Scientist: The surface this binder covers is mostly beta strand, with hydrophobic side chains, a few arginines and some adjoining loops. It belongs to a CYTH domain-containing protein from Sorangium.

The target sequence is: MDIRESIEVRWFLPADDARAARLVSWFSRAFSEAPRHDRYRRLRRADLGIKKRGGRPKGLEVKFRVCTFGSIHLSPTVLGELERWTKLTVSSTDDDDSGWTTLTKERRVRVFGLVGGRAVEVMDGAHPGAGCAVELTRVAVAEGEGAAAPAAWSLGLEAFGPPAILLEALYAVGRAVFVEVPDLGLTSIESKGYPAWLAERLAER

The starting design, a helical minibinder of 82 residues, is: MRDYERIIERIFRIMKNMSTDDKADIIGYLRRSEDAESFREALERFKGIDDADLLEAVALSYAYLMDIKEEDPELYERLVRR

Co-folded model of the target and the binder:
């Protein structure tokens, strides 16, 4: 069983949101993953997610929110809800259960390390031992879960590495990103994790 | 409450072939996991157990127990006092 800590901030935007074009442009040189299908356990909790990864390596992941830090500014126009998460992963064989919802994800990722406290992008798909990933994902809940489930954009920053550097990494990378993409107007109302976002979508049934 | 009882039964079935130390750790988890920090501490005791069915069942029991804590605190207190 693998255990990792992270500090994260994430926003969800409607599929037709005008801000998405600027974000897509900023990710134009990003590593783009093939579409994948993650299965989420239907829990309706904001602080806990259980998923089976559709990409490699396959496995069961349990992710739970340890605490919240409240709202933070990453720029004059970007306000988000900062959260600490613990992620546990084990290898899993397929385990079919009717309690799961499929999310289709098309991810774009840019990864940054820290050099002298500054965000420095890692270009060749290498993953540094410490830093922050910036992710833009087009996400949709699979049809057949009741009402139609329109796609959304998920913009996330996830700091990784030793616990002591997580806050520094998130702030350094977040400020660098939002200097390059100014005046987005991201708000705390839009800021939540995948468990909270999915819980809201499932409540509409 | 029915979902919680069903998950507890599932955990006991998985525990059937586990060591006494592992059973004690899981039982301790179920009784002491009153918040995310306690849950993290309990799961660290399971890190040597690479069983996806157990991890899922333990996580579901936590989710359902926290739902009970929020919706019926008196019932929650009776469940964790053992």
């Amino acid at each position: 069983m693998d255990i990792r800590e992270s500090i994260e901030v994430r926003w969800f935007l409607p599929a037709d949101d005008a801000r998405a074009a600027r974000l897509v442009s900023w990710f134009s040189r990003a590593f783009s993953e093939a579409p994948r299908h993650d299965r989420y356990r239907r829990l309706r909790r904001a602080d806990l997610g259980i998923k089976k990864r559709g990409g490699r390596p396959k496995g069961l992941e349990v992710k739970f929110r340890v605490c919240t830090f409240g709202s933070i500014h990453l720029s004059p126009t970007v306000l988000g809800e900062l959260e600490r998460w613990t992620k546990l992963t084990v290898s899993s064989t397929d385990d079919d259960d009717s309690g799961w919802t499929t999310l289709t994800k098309e991810r774009r990722v840019r990864v940054f390390g820290l050099v002298g406290g500054r965000a420095v992008e890692v270009m060749d798909g290498a993953h540094p031992g410490a830093g922050c990933a910036v992710e833009l994902t087009r996400v949709a809940v699979a049809e057949g879960e009741g009402a139609a489930a329109p796609a959304a954009w998920s913009l996330g920053l996830e700091a990784f590495g030793p616990p002591a550097i997580l806050l520094e990494a998130l702030y350094a990378v977040g400020r660098a990103v939002f200097v390059e993409v100014p005046d987005l107007g991201l708000t705390s109302i839009e800021s939540k994790g995948y468990p909270a976002w999915l819980a809201e979508r499932l409540a509409e049934r | 409450m029915r979902d919680y009882e069903r998950i507890i039964e599932r955990i006991f079935r998985i525990m059937k072939n586990m060591s006494t130390d592992d059973k004690a750790d899981i039982i301790g988890y179920l009784r002491r996991s009153e918040d995310a920090e306690s849950f993290r501490e309990a799961l660290e005791r399971f890190k040597g157990i690479d069983d996806a069915d157990l991890l899922e069942a333990v996580a579901l029991s936590y989710a359902y127990l926290m739902d009970i804590k929020e919706e019926d605190p008196e019932l929650y207190e009776r469940l964790v006092r053992r």

How do they meet?

Colleague: Binder helix 3 lies against the target's Phe64 and Leu88, while helix 4 covers its Ile50, Leu60 and Val62 and forms salt bridges with its Arg41 and Arg45. All structures and binding changes here are computed, not measured.

Scientist: Is the mutant with F39P, R40I, L43F and D50E predicted to bind more strongly?

Colleague: No, it appears to bind far more weakly. Binder Ile40 loses the arginine's packing against target Phe64 and Thr86, and the binder shifts. Proline may also distort helix 3, but no single substitution can be blamed.

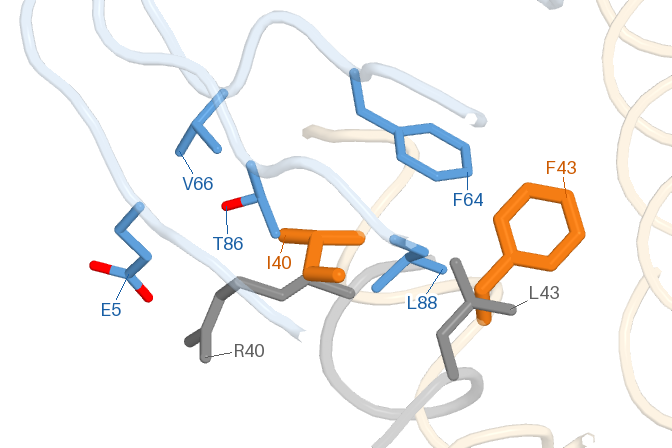
L43F and R40I near target Phe64, Thr86 and Leu88, with old side chains gray, new ones orange and target residues blue. These views use one predicted model apiece and draw its polar contacts as dashes; the discussion ignores those that don't recur across predictions.

Scientist: Does E37F make the binder less effective?

Colleague: Yes, much less effective, by prediction. Both side chains only graze target Val66, so the contacts don't explain the drop.

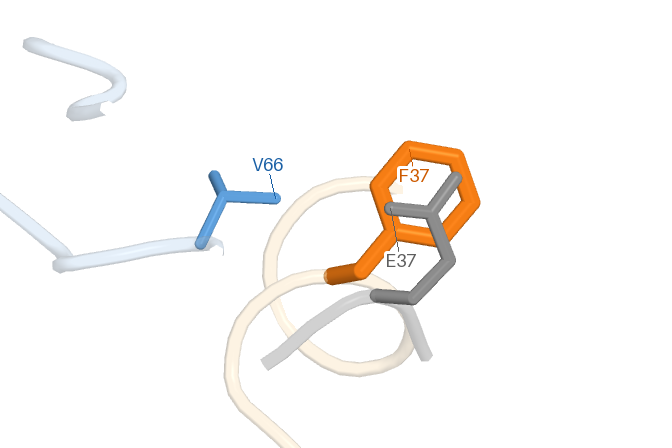
E37F beside target Val66.

Scientist: Suppose F46L is introduced. What happens to binding?

Colleague: It likely improves, so this mutant becomes the baseline, the design to beat. Leucine, like phenylalanine, only brushes target Met1 from helix 3. Binder Lys47 now rests against that methionine, while binder Arg40 leaves target Thr86. The smaller side chain may let the neighboring loop settle.

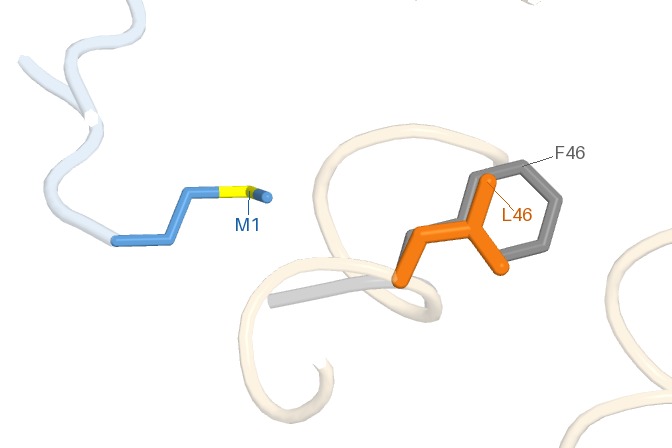
F46L beside target Met1.

Scientist: With F39W, L43F, E44A and K47E, does it still hold on as well?

Colleague: No, it is predicted to hold on far less well. Binder Trp39 lacks the phenylalanine's contact with target Leu48, and binder Glu47 loses target Met1. New contacts, including binder Phe43 against target Val62 and Phe64, apparently don't compensate.

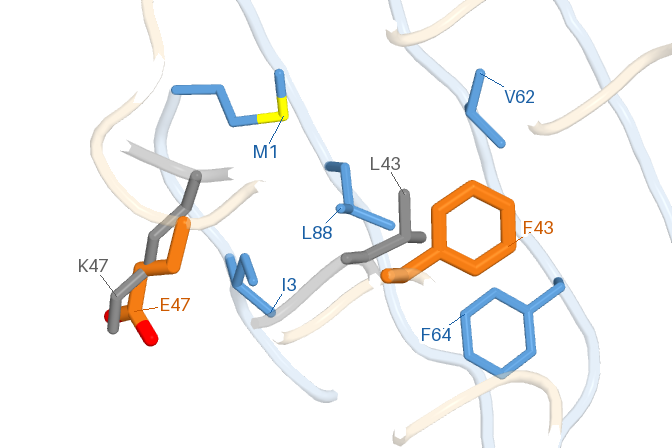
L43F and K47E with target Met1, Ile3, Val62, Phe64 and Leu88.

Scientist: How's binding affected by L46R with A52L?

Colleague: Very negatively, in the prediction, and the binder cannot be placed reliably. In the baseline, binder Ala52 on helix 4 sits against target Val90 and Ser92. Leucine may not fit there, though the new charge near target Met1 could also matter.

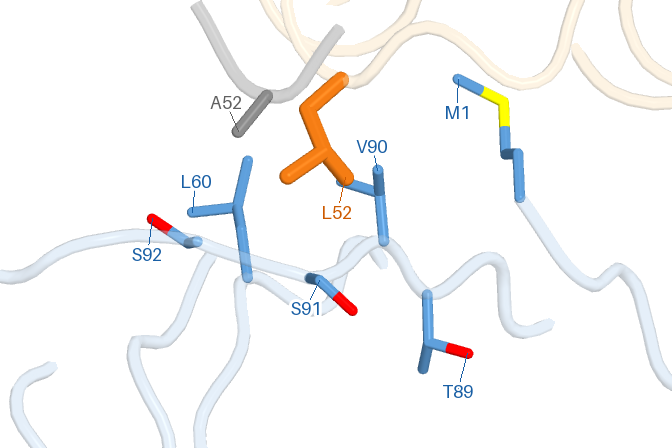
A52L laid onto the baseline pose, near target Leu60, Val90 and Ser92.

Scientist: Imagine the baseline changed only by A36I, F39S, L55S and M66E. How does its affinity compare?

Colleague: Predicted affinity is far lower, with no dependable binding position. Binder Phe39 normally covers target Leu48 and Phe64, and binder Leu55 covers target Leu60, Val62 and Leu88. Small, polar serines would plausibly leave that greasy surface uncovered, although the other substitutions may contribute.

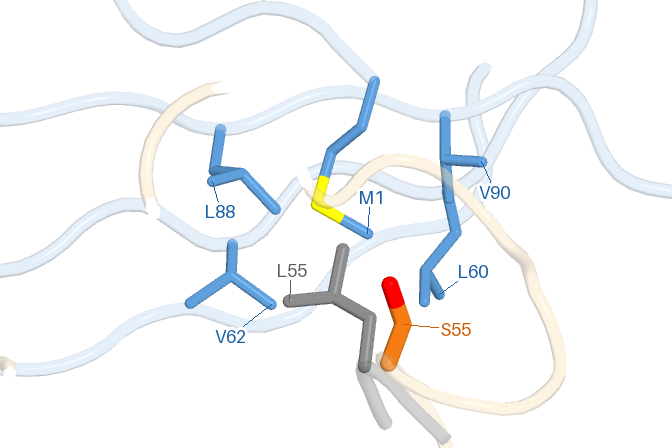
L55S laid onto the baseline pose, near target Leu60, Val62 and Leu88.

Scientist: Is the S61N mutant predicted to bind more strongly?

Colleague: No, it appears comparable. Neither residue at this helix 4 position keeps contact with the target. Binder Glu37 gains packing against target Val66, but the baseline stays.

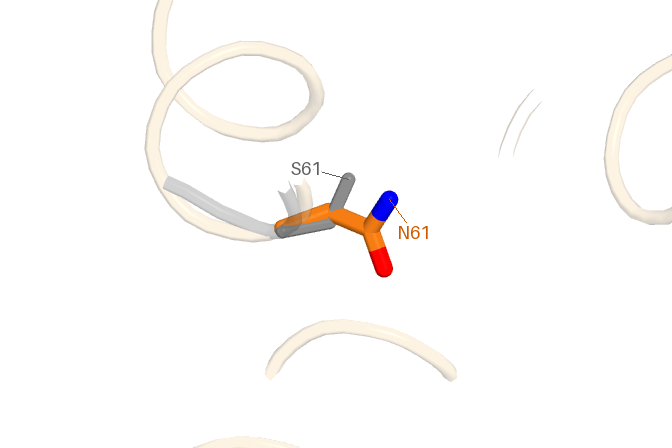
S61N, with no target residue close enough to draw.

Scientist: Does F39L render the binder less effective?

Colleague: Yes, the modelled binding is far weaker. Leucine still touches target Phe64 but no longer reaches target Leu48. This substitution stands alone, suggesting that hydrophobicity is not enough and that the phenyl ring's size and shape matter.

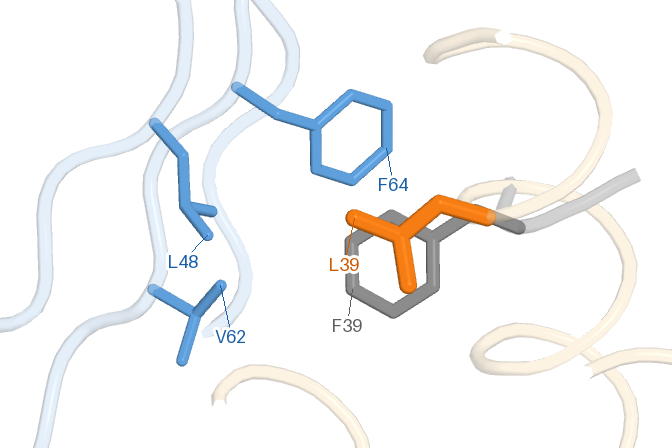
F39L with target Leu48, Val62 and Phe64.

Scientist: Suppose R40K and A63L go in together. What happens?

Colleague: Binding probably weakens sharply, and the predicted placement becomes uncertain. Binder Ala63 lies just within reach of target Leu43, Arg45 and Leu48, so leucine might crowd them. That can't be separated from changing binder Arg40 beside target Phe64.

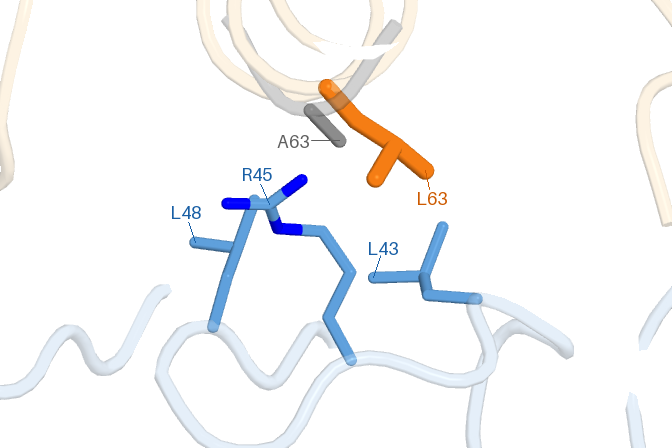
A63L with target Leu43, Arg45 and Leu48.

Scientist: Does the mutant with I8F, L46F, M66Q and V80I hold on as well as the baseline?

Colleague: No, it is expected to hold on less well. Restoring binder Phe46 reverses the earlier gain's substitution, and binder Lys47 loses target Met1, which makes that reversal a suspect. Binder Gln66 also touches target Arg45 less than methionine does. The other two positions make no lasting target contact.

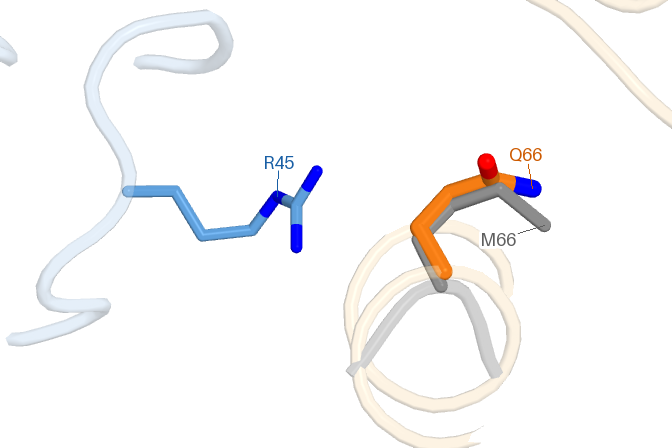
M66Q beside target Arg45.

Scientist: How's binding affected by E44D, D50L, D51M and E70I?

Colleague: Negatively, as computed. Binder Ile70 cannot keep the glutamate's salt bridge to target Arg45, and in the binder's loop, Leu50 trades a hydrogen bond to the backbone of target Met1 for packing. Either lost polar contact could contribute.

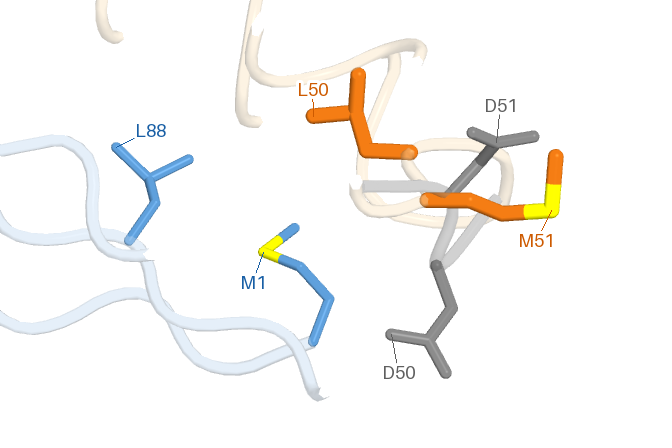
D50L and D51M near target Met1 and Leu88, with the old binder laid onto the new pose.

Scientist: Imagine a version differing only by F12E, S38Q, D53E and M66Q. How does its affinity compare?

Colleague: Predicted affinity is higher, and all four join the baseline. The first three make no steady contact, and binder Gln66 only skims target Arg45. Elsewhere, binder Gly48 and Ile49 form backbone hydrogen bonds with target Met1, and binder Leu46 packs against it, replacing contacts from binder Lys47 and Asp50. That rearrangement may help, but its cause isn't isolated.

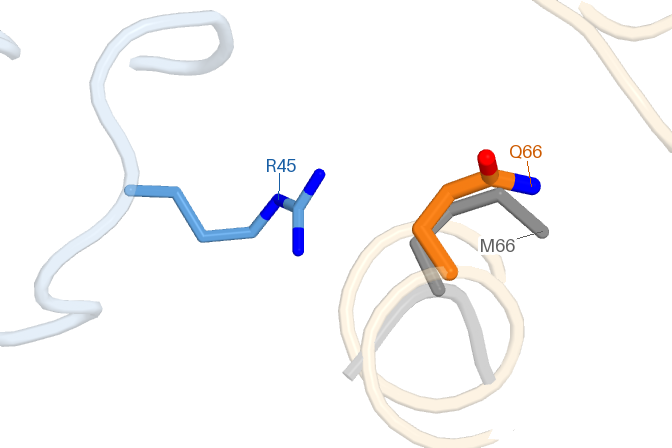
M66Q beside target Arg45.

Scientist: Is the mutant with E56K and A59R predicted to bind more strongly?

Colleague: No, far more weakly, and without a trustworthy pose. Binder Glu56 pairs with target Arg41, which lysine would be expected to repel. Binder Ala59 fits against target Ile50 and Val62, probably a poor place for a long, charged arginine.

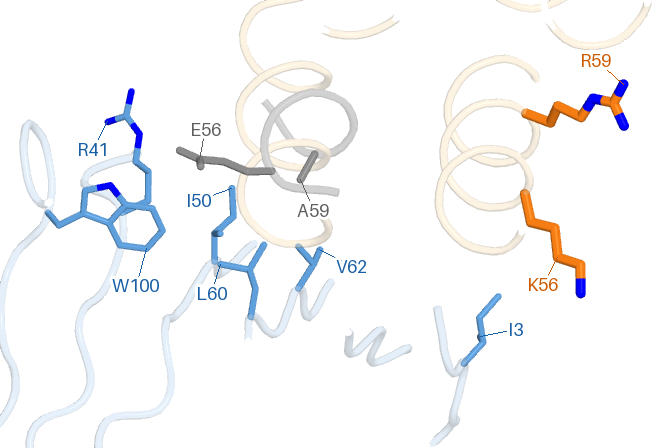
E56K and A59R laid onto the baseline pose, near target Arg41, Ile50, Val62 and Trp100.

Scientist: Do E9R and V80I make the binder less effective?

Colleague: No, it is predicted to be about equally effective, and neither is kept. These positions, in helices 1 and 5, don't engage the target. Binder Gly48 loses its hydrogen bond to target Met1, so that bond alone seems dispensable.

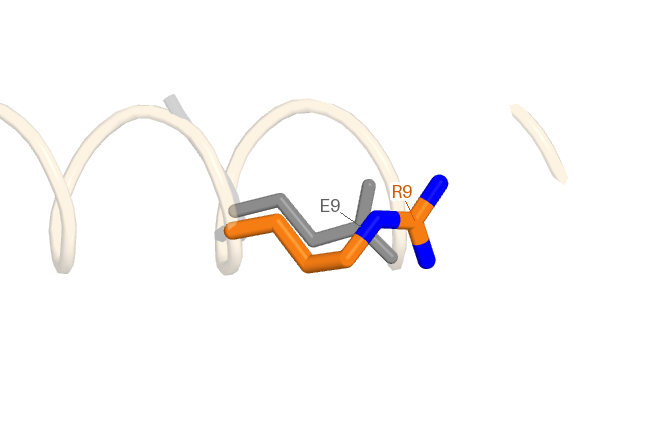
E9R, with no target residue close enough to draw.

Scientist: Suppose D51N is introduced. What happens to binding?

Colleague: Probably little change at all, so the baseline stands. Either loop residue only grazes target Met1, Val90 and Ser92, which suggests the negative charge isn't needed.

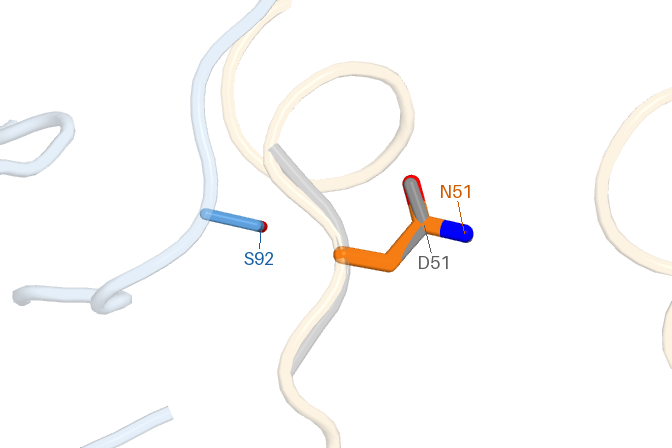
D51N beside target Ser92.

Scientist: With Y29R and L65K, does it still hold on as well?

Colleague: Yes, and even better in the prediction, so both are carried forward. Neither position, in helices 2 and 4, has a stable target contact before or after. The contacts leave this gain unexplained.

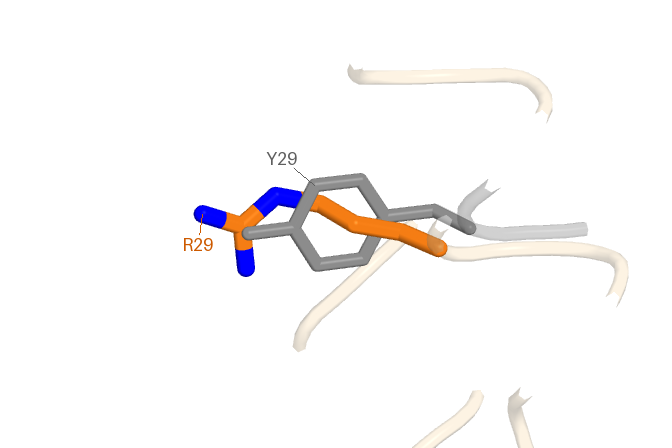
Y29R, with no target residue close enough to draw.

Scientist: How's binding affected by D51Q with A52I?

Colleague: Very negatively, as modelled. Binder Ala52 nestles against target Leu60, Ser92 and Thr93, and its backbone hydrogen-bonds to that serine. Isoleucine meets target Asp94 instead, and binder Glu56 loses target Trp100. Bulk at binder position 52 is a plausible cause, though the glutamine may share responsibility.

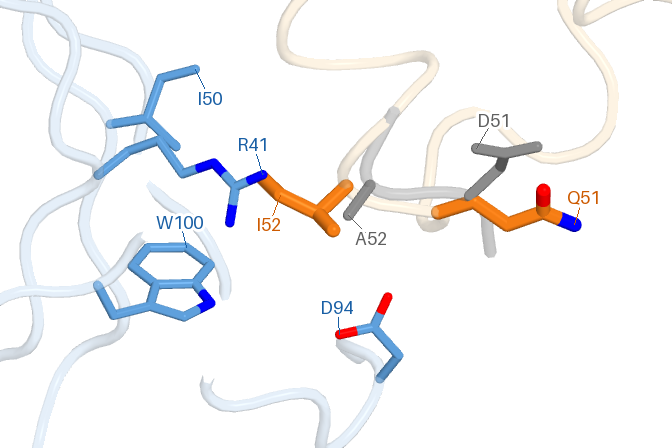
A52I and D51Q near target Asp94 and Trp100, with the old binder laid onto the new pose.

Scientist: Imagine only A59I and A63V added to the baseline. How does affinity compare?

Colleague: Computed affinity is far lower. Binder Ile59 gains a contact with target Leu48, but the binder shifts, and its Asp50 and Ala52 lose their hydrogen bonds to target Ser92. The larger, branched side chains may prop helix 4 out of position.

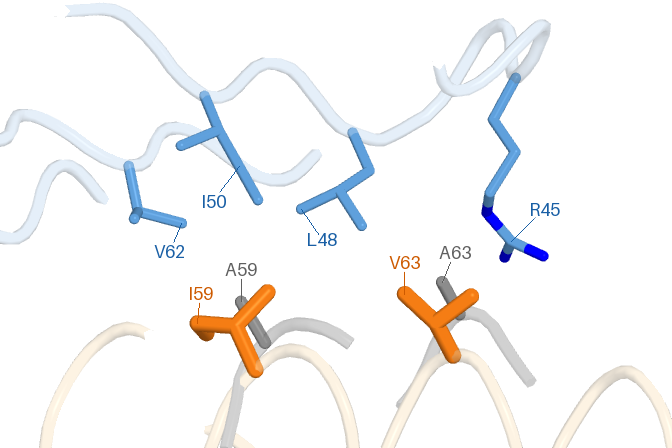
A59I and A63V with target Arg45, Leu48, Ile50 and Val62.

Scientist: Which design comes out best overall?

Colleague: The one carrying F12E, Y29R, S38Q, F46L, D53E, L65K and M66Q. It is predicted to bind far better than the start, with a confidently modelled interface.

Its sequence is: MRDYERIIERIERIMKNMSTDDKADIIGRLRRSEDAEQFREALERLKGIDDAELLEAVALSYAYKQDIKEEDPELYERLVRR

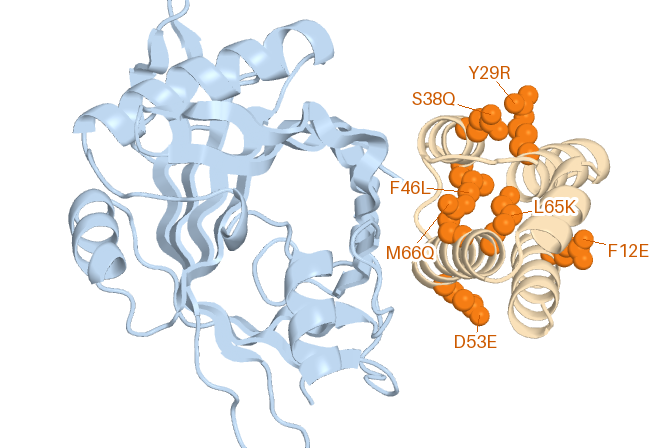
The whole final complex, with the target pale blue, the binder pale orange and side chains that differ from the start as orange spheres.

Scientist: So what does this target want from a binder?

Colleague: The predictions favor a closely fitted hydrophobic center. Binder Phe39 and Leu43 cover the area around target Phe64, and binder Leu55 covers target Leu60, Val62, Leu88 and Val90. The evidence is clearest for that binder phenylalanine, since even leucine substitutes poorly. Small alanines are favored at binder positions 52, 59 and 63, although every enlargement there comes with another substitution.

Around that center, they favor acidic side chains facing the arginines, with binder Glu56 at target Arg41 and binder Asp67 and Glu70 at target Arg45. They also favor leucine over phenylalanine at binder position 46, ahead of a loop that hydrogen-bonds to target Met1, Ser91 and Ser92.

They argue against enlarging those alanines, removing or reversing the paired charges, putting serine or proline in the hydrophobic center, or placing phenylalanine at binder position 37. The predicted gains come from the rim and from positions outside the contact surface, with the central side chains left intact.